# Nanobody design review: a cyclophilin TM1367-like domain-containing protein from Nitrososphaerota

Target sequence: MPLIIEISNKGVIECEIIRHLSPITTTIILRGLPLKDRIHRLGENLIYVETGLTIGAEKQRSRFKRGEMAYLTSNGSVCIFINDSAPISAMNPIGVVKSNLQLAESAQTGAVMILRHIN

Starting nanobody (VHH, 124 residues): QVQLQESGGGLVQAGGSLRLSCATSTHLSGLRQLAWFRQAPGKEREFVAVLDLRILMTDYANSVKNRFTISRDNAKNTVYLQMNSLKPEDTAVYYCAALIGSGKGKDPKDADNWGQGTQVTVSS

Modelled complex:
């Protein structure tokens, strides 16, 4: 399921939600679009937005590679990994970035992000 | 504005361990990131470790990876830095910092609040 991440005044990141990774999680996220919030950043490892969604654990993994997308159940965050990471809390895998990940690399805390359908 | 108070510094021999504490004046759930920085004599303040309290993820400077561990105790509103296998080059004043709504989070300029610091001295 192709989507875009629009970062205000920076551009768009193309991404793909891969439903079979977490079928329930991805369905709820897709139904909740557009998701808009301020970006939060952990150094050069990832960016995240808190979605306000409540979704349970699903097919969780504890290791993620650069460009992977995951949902953190404890606070309802969609995370985009900039570097390979092994988070302490396992997360629901939901998809991958397809192009322009460098926009996430340059994004600062407080920039506005919109995850939305194309069109 | 959150107040930060470091403790636990001291003199230790190389190879030893110390645990630093950073007590906060507010509940940790109201904070986003708490970080440790350090400053050796004649050097600039440098990043050591950060804990993101919202997603419970950490990051470390390469020089301290696998030797230092950052953790928290929500009941005590305290973040810890466990420092193992200490080396003389770890000698510095260690500062706790709150990182709220700023840059990339590893630059001292990204800190909104600082503690007063605690001295760690590692003898050879």
């Amino acid at each position: 399921m192709p989507l875009i991440i629009e970062i205000s005044n920076k551009g768009v990141i193309e991404c793909e939600i891969i439903r079979h990774l977490s079928p329930i999680t991805t369905t709820i996220i897709l139904r909740g679009l557009p998701l808009k919030d301020r970006i939060h950043r952990l150094g050069e490892n990832l960016i995240y937005v808190e979605t306000g969604l409540t979704i349970g654990a699903e097919k969780q993994r504890s290791r993620f590679k650069r460009g992977e997308m995951a949902y953190l159940t404890s606070n309802g965050s969609v995370c985009i990994f900039i570097n390979d990471s092994a988070p302490i809390s396992a997360m629901n895998p939901i998809g991958v970035v397809k192009s322009n990940l460098q926009l996430a690399e340059s994004a600062q805390t407080g920039a506005v992000m919109i995850l939305r359908h194309i069109n | 504005q959150v107040q930060l108070q470091e403790s636990g510094g001291g003199l230790v021999q190389a190879g030893g361990s110390l645990r630093l504490s950073c007590a906060t004046s507010t509940h940790l759930s109201g904070l986003r990131q708490l970080a440790w920085f350090r400053q050796a004599p004649g050097k600039e303040r440098e990043f050591v470790a950060v804990l993101d309290l919202r997603i419970l993820m950490t990051d470390y400077a390469n020089s301290v990876k696998n030797r230092f561990t950052i953790s928290r105790d929500n009941a005590k509103n305290t973040v810890y830095l466990q420092m193992n296998s200490l080396k003389p080059e770890d000698t510095a004043v260690y500062y706790c910092a709150a990182l709220i709504g700023s840059g990339k989070g590893k630059d001292p300029k990204d800190a909104d609040n600082w503690g007063q610091g605690t001295q760690v001295t590692v003898s050879s």

## The site

The nanobody lay across several strands of the cyclophilin-like target and their adjoining loops. The strands offered a hydrophobic patch formed by Leu42, Leu46, Tyr48 and Leu72, along with the polar side chains of His40, Arg41, Asn45 and Glu50.

In the starting binder, CDR1 engaged the polar part through Arg32, while Gln33 hydrogen-bonded to the backbone of target Arg41. CDR2 placed Val50, Ile55 and Met57 on the hydrophobic patch and made polar contacts through Asp52, Arg54 and Asp59. In CDR3, Lys104 rested against the similarly charged target Arg41.

All structures and binding effects described here were computed rather than measured, and may be mistaken. Each round tested one swap against the best design so far, called the reference. Residues are numbered sequentially along each chain, without an antibody numbering scheme.

## CDR1 and CDR2 across the strands

Round 1 tested R32K in CDR1. In its presence, predicted binding to the target appeared diminished. Binder Arg32 had packed against target His40, hydrogen-bonded to His40 and Tyr48, and formed a salt bridge with Glu50. The lysine variant could not be placed reliably, so its contacts were unknown. Lysine keeps the positive charge but lacks arginine's flat, branched guanidinium group, which probably allowed one side chain to serve all these partners. The starting design remained the reference.

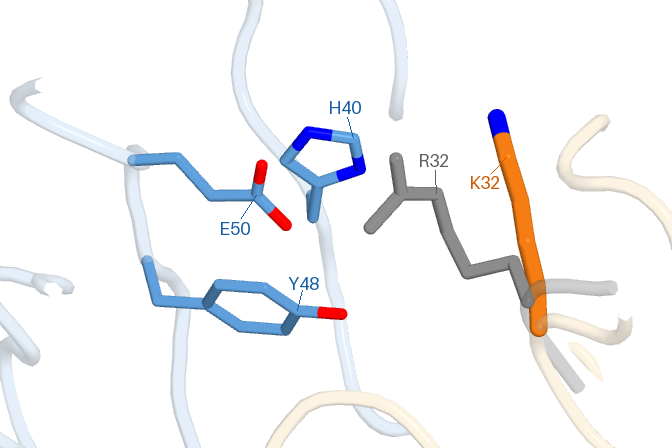
R32K, with the old side chain in gray, the new one in orange, and target His40, Tyr48 and Glu50 in blue. These views use one predicted model apiece and draw its polar contacts as dashes; some don't hold up in repeat predictions, and the text doesn't count them.

In round 2, M57Y within CDR2 strongly disfavored modelled binding. Binder Met57 had rested on target Leu42, Leu46 and Pro87, where the strands met a loop. The tyrosine variant yielded no dependable bound arrangement. A rigid aromatic ring may have been hard to fit where a flexible, unbranched chain had lain. The swap was dropped.

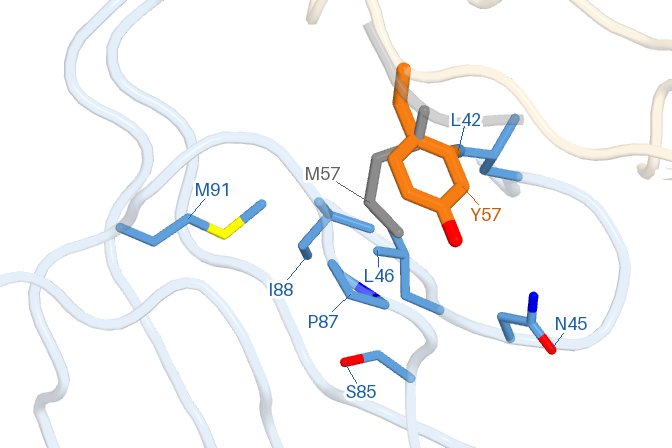
M57Y among target Leu42, Asn45, Leu46, Ser85, Pro87, Ile88 and Met91.

For round 3, our model suggested that T58P in CDR2 had little effect on recognition of the target. Binder Thr58 had only grazed target Leu42, Asn45 and Ile88, whereas proline packed against Ile88. Binder Met57 also picked up a contact with target Ser85, and binder Lys104 one with target Glu44. The extra contacts brought no clear predicted benefit, and the reference kept Thr58.

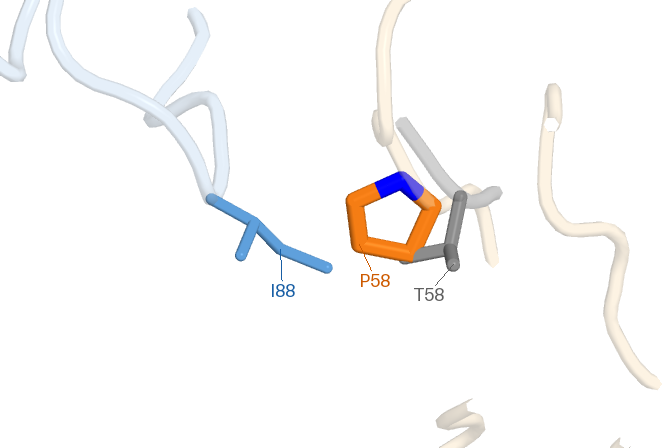
T58P beside target Ile88.

Round 4 scored D59F in CDR2, and the verdict was a predicted gain. Binder Asp59 had hydrogen-bonded to target Asn45. Phenylalanine gave up that bond and spread over target Leu42, Gly43, Glu44 and Asn45, a short loop and the strand ends flanking it. Binder Lys106 also formed a salt bridge with target Glu44. The broad ring plausibly covered this turn better, and removing a negative charge near Glu44 may have helped. The D59F design became the reference.

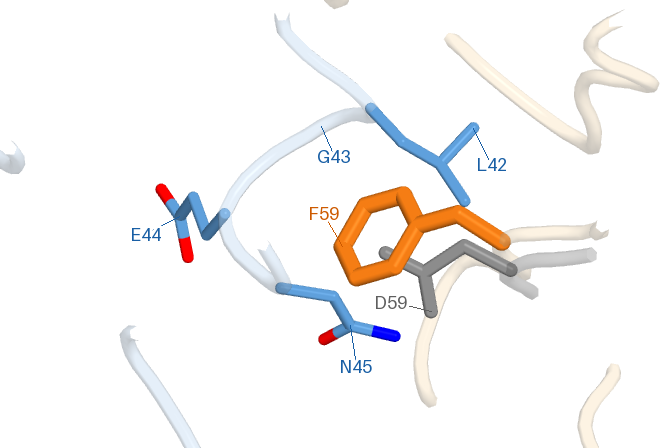
D59F with target Leu42, Gly43, Glu44 and Asn45.

Round 5 brought D52G to CDR2, and with it modelled binding appeared weaker. Binder Asp52 had both packed against target Tyr48 and hydrogen-bonded to it, while glycine merely brushed target Leu42. Other contacts shifted too. Binder Gln33 gained packing with target Leu42, binder Arg54 did so with target Tyr48, and the backbones of binder Leu56 and target Ile88 formed a hydrogen bond. Meanwhile, binder Ile55 lost target Leu72 and binder Phe59 lost target Gly43. The new contacts apparently did not make up for these losses and the missing bond to Tyr48, and glycine may also have loosened the loop. Asp52 stayed.

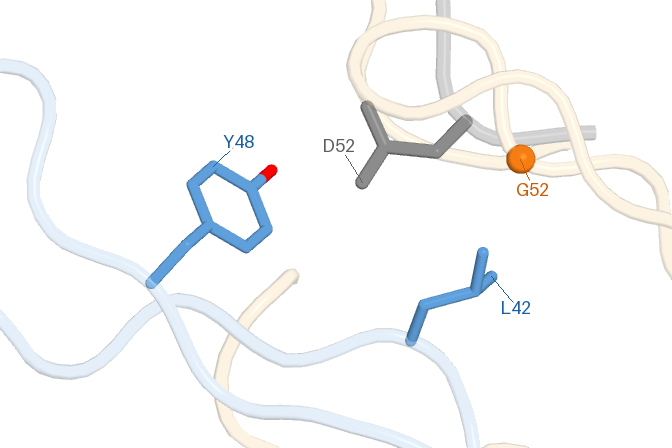
D52G near target Leu42 and Tyr48.

## CDR3 beside target Arg41 and Thr109

In round 6, G103R within CDR3 was predicted to disfavor binding heavily. Binder Gly103 had hydrogen-bonded through its backbone to target Thr109, and arginine kept that bond, so the contacts did not explain the loss. One possibility is that the loop relied on glycine's small size or backbone freedom. The reference was unchanged.

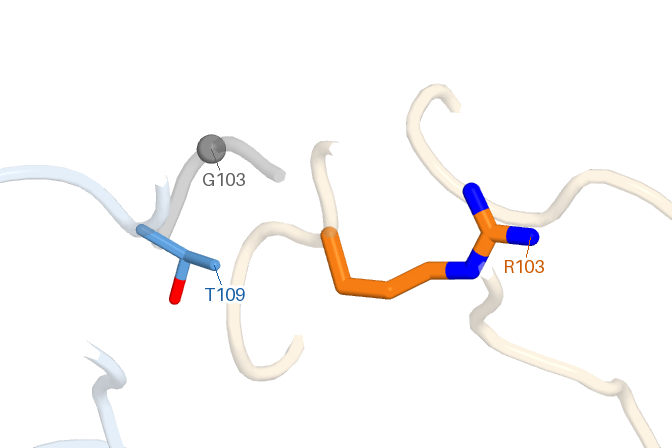
G103R beside target Thr109, with the old binder laid onto the new pose.

For round 7, our model suggested that K104Q in CDR3 hindered recognition. In the current reference, binder Lys104 made only glancing contact with target Arg41, Gly43 and Gln108. Glutamine packed against Arg41 and removed a positive charge from its vicinity, both of which would ordinarily look helpful. The local contacts therefore gave no clear reason for the result. Lys104 was retained.

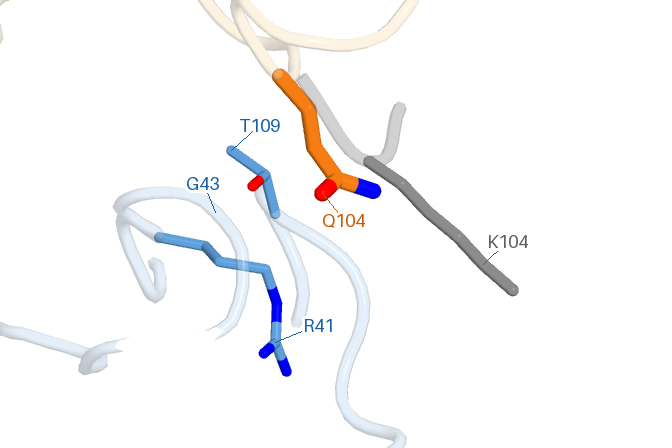
K104Q with target Arg41, Gly43 and Thr109, the old binder superimposed on the new pose.

Round 8 scored S102T in CDR3 and returned a large predicted loss. Binder Ser102 had sat against target Thr109, but the threonine variant could not be positioned with any certainty. Threonine adds only a methyl group, yet it branches next to the backbone and might have crowded the contact or altered the loop's shape. The reference still carried D59F alone.

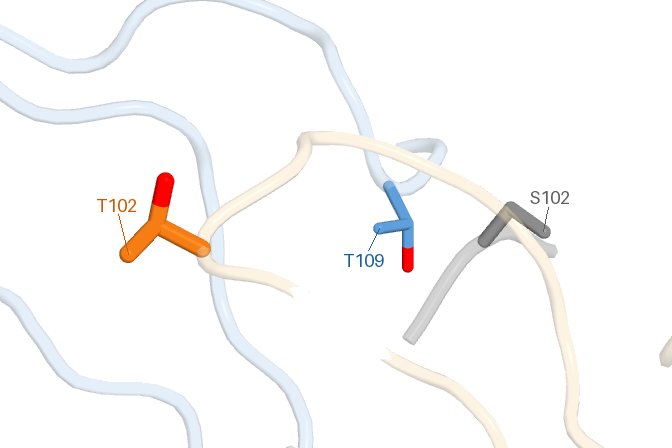
S102T beside target Thr109, with the variant laid onto the earlier design's pose.

## CDR2 from the target's Ile88 loop to Glu50

Round 9 tested M57E in CDR2. In its presence, predicted binding appeared greatly enhanced. In the reference, binder Met57 lay against target Leu42, Leu46, Ile88 and Met91. Glutamate instead packed along target Pro87 and Ile88 and hydrogen-bonded to the backbone of Ile88 and Ser89. Binder Lys104 also settled against target Arg41.

Methionine's neighbors had made this position look hydrophobic, but a loop can expose backbone NH groups that are good partners for a carboxylate. Reaching them probably outweighed the lost nonpolar contacts. D59F/M57E became the reference.

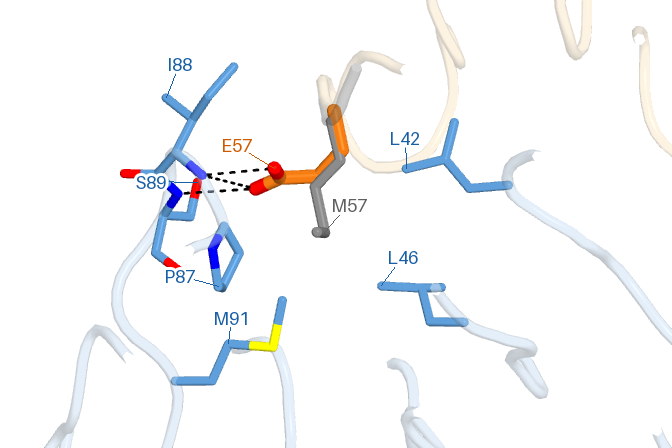
M57E among target Leu42, Leu46, Pro87, Ile88, Ser89 and Met91.

In round 10, E57H at the same position sharply disfavored computed binding. Histidine touched target Leu42 and Ile88 but lacked glutamate's hydrogen bonds to the Ile88 and Ser89 backbone. Elsewhere, binder Asp52 gained packing with target Leu42, binder Ile55 did so with target Leu46, and the backbone of binder Thr58 bonded to target Asn45. These additions seemed a poor substitute for the bonds to the loop, and Glu57 stayed.

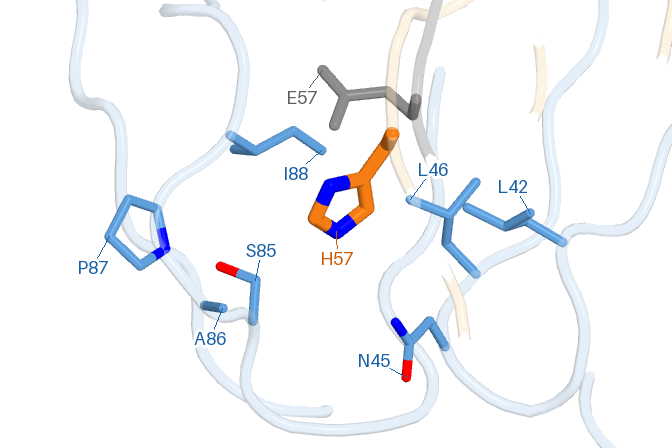
E57H with target Leu42, Asn45, Leu46 and the stretch from Ser85 to Ile88.

For round 11, our model suggested that I55V in CDR2 severely hindered recognition. Binder Ile55 had packed against target Tyr48 and Leu72. Valine kept both and also reached target Asn75. Binder Glu57 gained a hydrogen bond to target Ser89, while binder Lys104 lost its packing against target Arg41. These changes did not readily explain so large a loss, although valine, one carbon smaller, may have filled the hydrophobic patch less snugly. The reference kept Ile55.

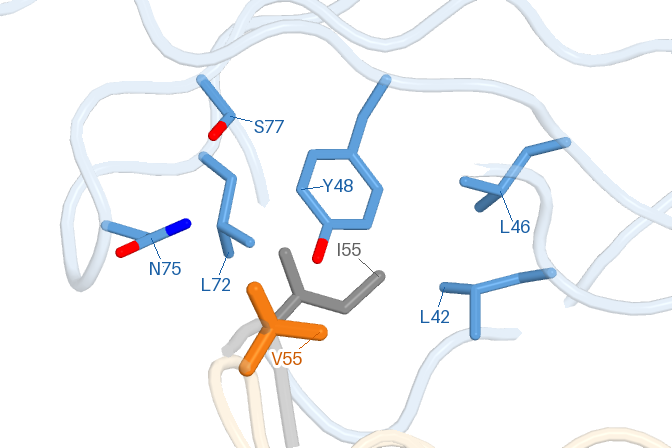
I55V among target Leu42, Leu46, Tyr48, Leu72, Asn75 and Ser77.

Round 12 scored R54E in CDR2, and the verdict was a large predicted loss. Binder Arg54 had formed a salt bridge with target Glu50 and hydrogen-bonded through its backbone to target Asn75. Glutamate lost both and put a negative charge close to Glu50. Binder Glu57 again gained a bond to target Ser89, but exchanging attraction for repulsion probably dominated. The swap was not carried forward.

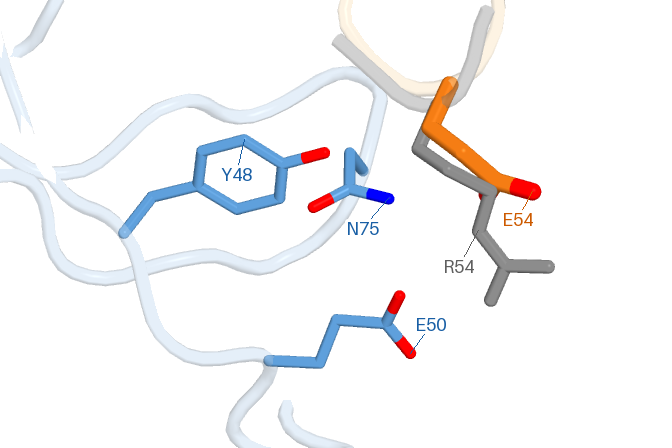
R54E near target Tyr48, Glu50 and Asn75.

## CDR3 at the margin of the interface

Round 13 brought G101K to CDR3, and with it modelled binding appeared enhanced. Neither glycine nor lysine at this position made a lasting contact with the target. Elsewhere in the loop, binder Asp107 gained a hydrogen bond to target Thr109, binder Lys104 lost its packing against target Arg41, and binder Lys106 lost its salt bridge with target Glu44. The benefit may have come indirectly from a change in loop shape, though the contacts did not establish a cause. D59F/M57E/G101K became the reference.

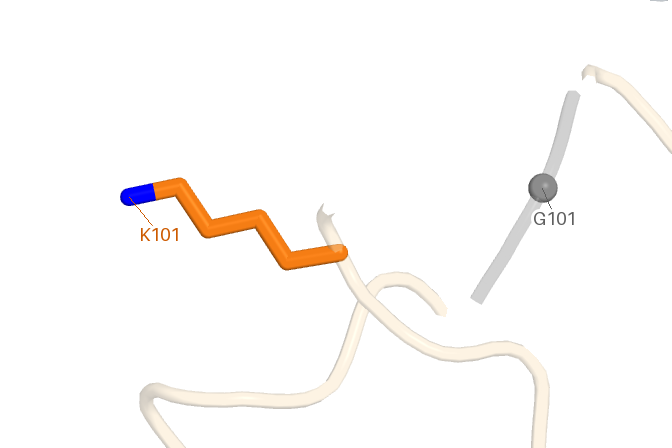
G101K, with the old binder laid onto the new pose and no target residue close enough to be drawn.

## CDR2 against the target's Ile88 and Gly43 loops

In round 14, E57Q within CDR2 was predicted to disfavor binding strongly. Binder Glu57 had lain along target Pro87 and Ile88 and bonded to the backbone of Ile88 and Ser89. No trustworthy placement emerged for the glutamine variant. Because glutamine is nearly the same size and shape, the result pointed to the charged carboxylate, with its two hydrogen-bond-accepting oxygens, as the likely useful feature. Glu57 was retained.

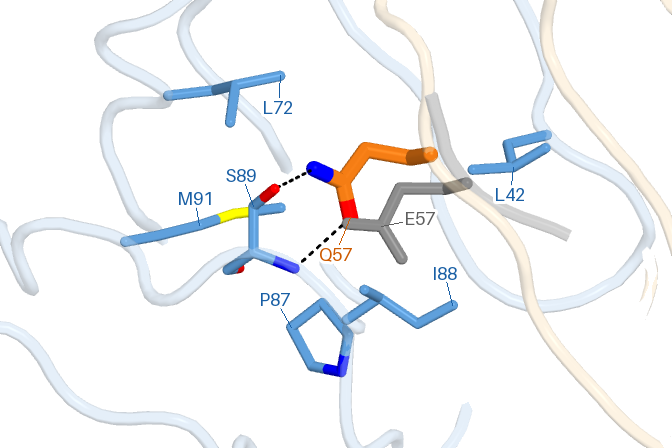
E57Q with target Leu42, Leu72, Pro87, Ile88, Ser89 and Met91.

For round 15, our model suggested that F59I in CDR2 greatly hindered recognition. Isoleucine kept phenylalanine's contacts with target Leu42 and Asn45 but no longer covered Gly43 and Glu44. Binder Arg32 also lost its interactions with target His40, Tyr48 and Glu50. Binder Arg54 recovered its bonds to target Glu50 and Asn75, which were absent from this reference, and binder Lys106 packed against target Gln108. The smaller, branched side chain may have let the nanobody sit differently, at the expense of CDR1. Phe59 stayed.

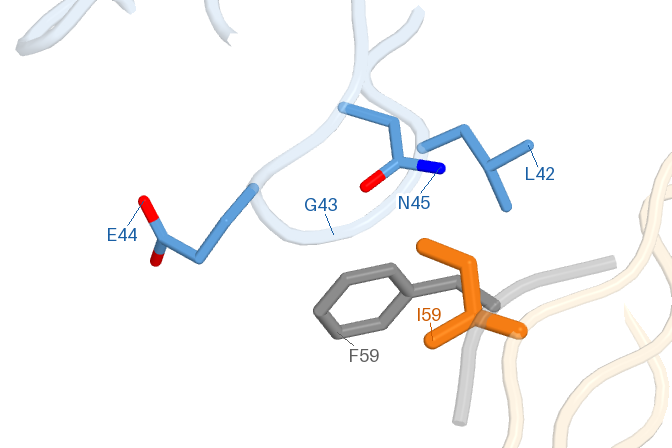
F59I with target Leu42, Gly43, Glu44 and Asn45.

## The whole interface

The best design overall was D59F/M57E/G101K. It was predicted to bind far better than the starting nanobody, and its interface was modelled with confidence.

Its sequence: QVQLQESGGGLVQAGGSLRLSCATSTHLSGLRQLAWFRQAPGKEREFVAVLDLRILETFYANSVKNRFTISRDNAKNTVYLQMNSLKPEDTAVYYCAALIKSGKGKDPKDADNWGQGTQVTVSS

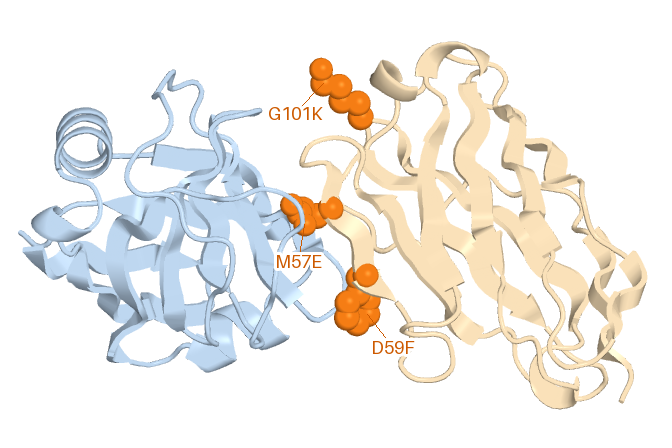
The whole final complex, with the target in pale blue, the binder in pale orange and the side chains changed by D59F/M57E/G101K as orange spheres.

## What this target wants from a binder

The predictions favored a binder that held target Tyr48 and its neighbors while reaching the loops nearby. On the strands, that meant arginine at binder position 32 for target His40, Tyr48 and Glu50, aspartate at 52 to bond with Tyr48, and isoleucine at 55 to cover Tyr48 and Leu72. At the loops, it meant glutamate at 57 for the backbone of target Ile88 and Ser89, and a phenylalanine ring at 59 across target Leu42 to Asn45. Binder Gln33 and Asp107 added hydrogen bonds but were never varied. In CDR3, the predictions preferred lysine to glycine at 101, despite its lack of a steady contact, and favored keeping Ser102, Gly103 and Lys104.

They argued against a negative charge at binder position 54 near target Glu50, a ring or neutral amide at 57, glycine at 52, and added bulk at 102 or 103. Chemical similarity was no safeguard: R32K, S102T, I55V and E57Q all weakened predicted binding, so these positions appeared to depend on the exact shape and charge of the side chain.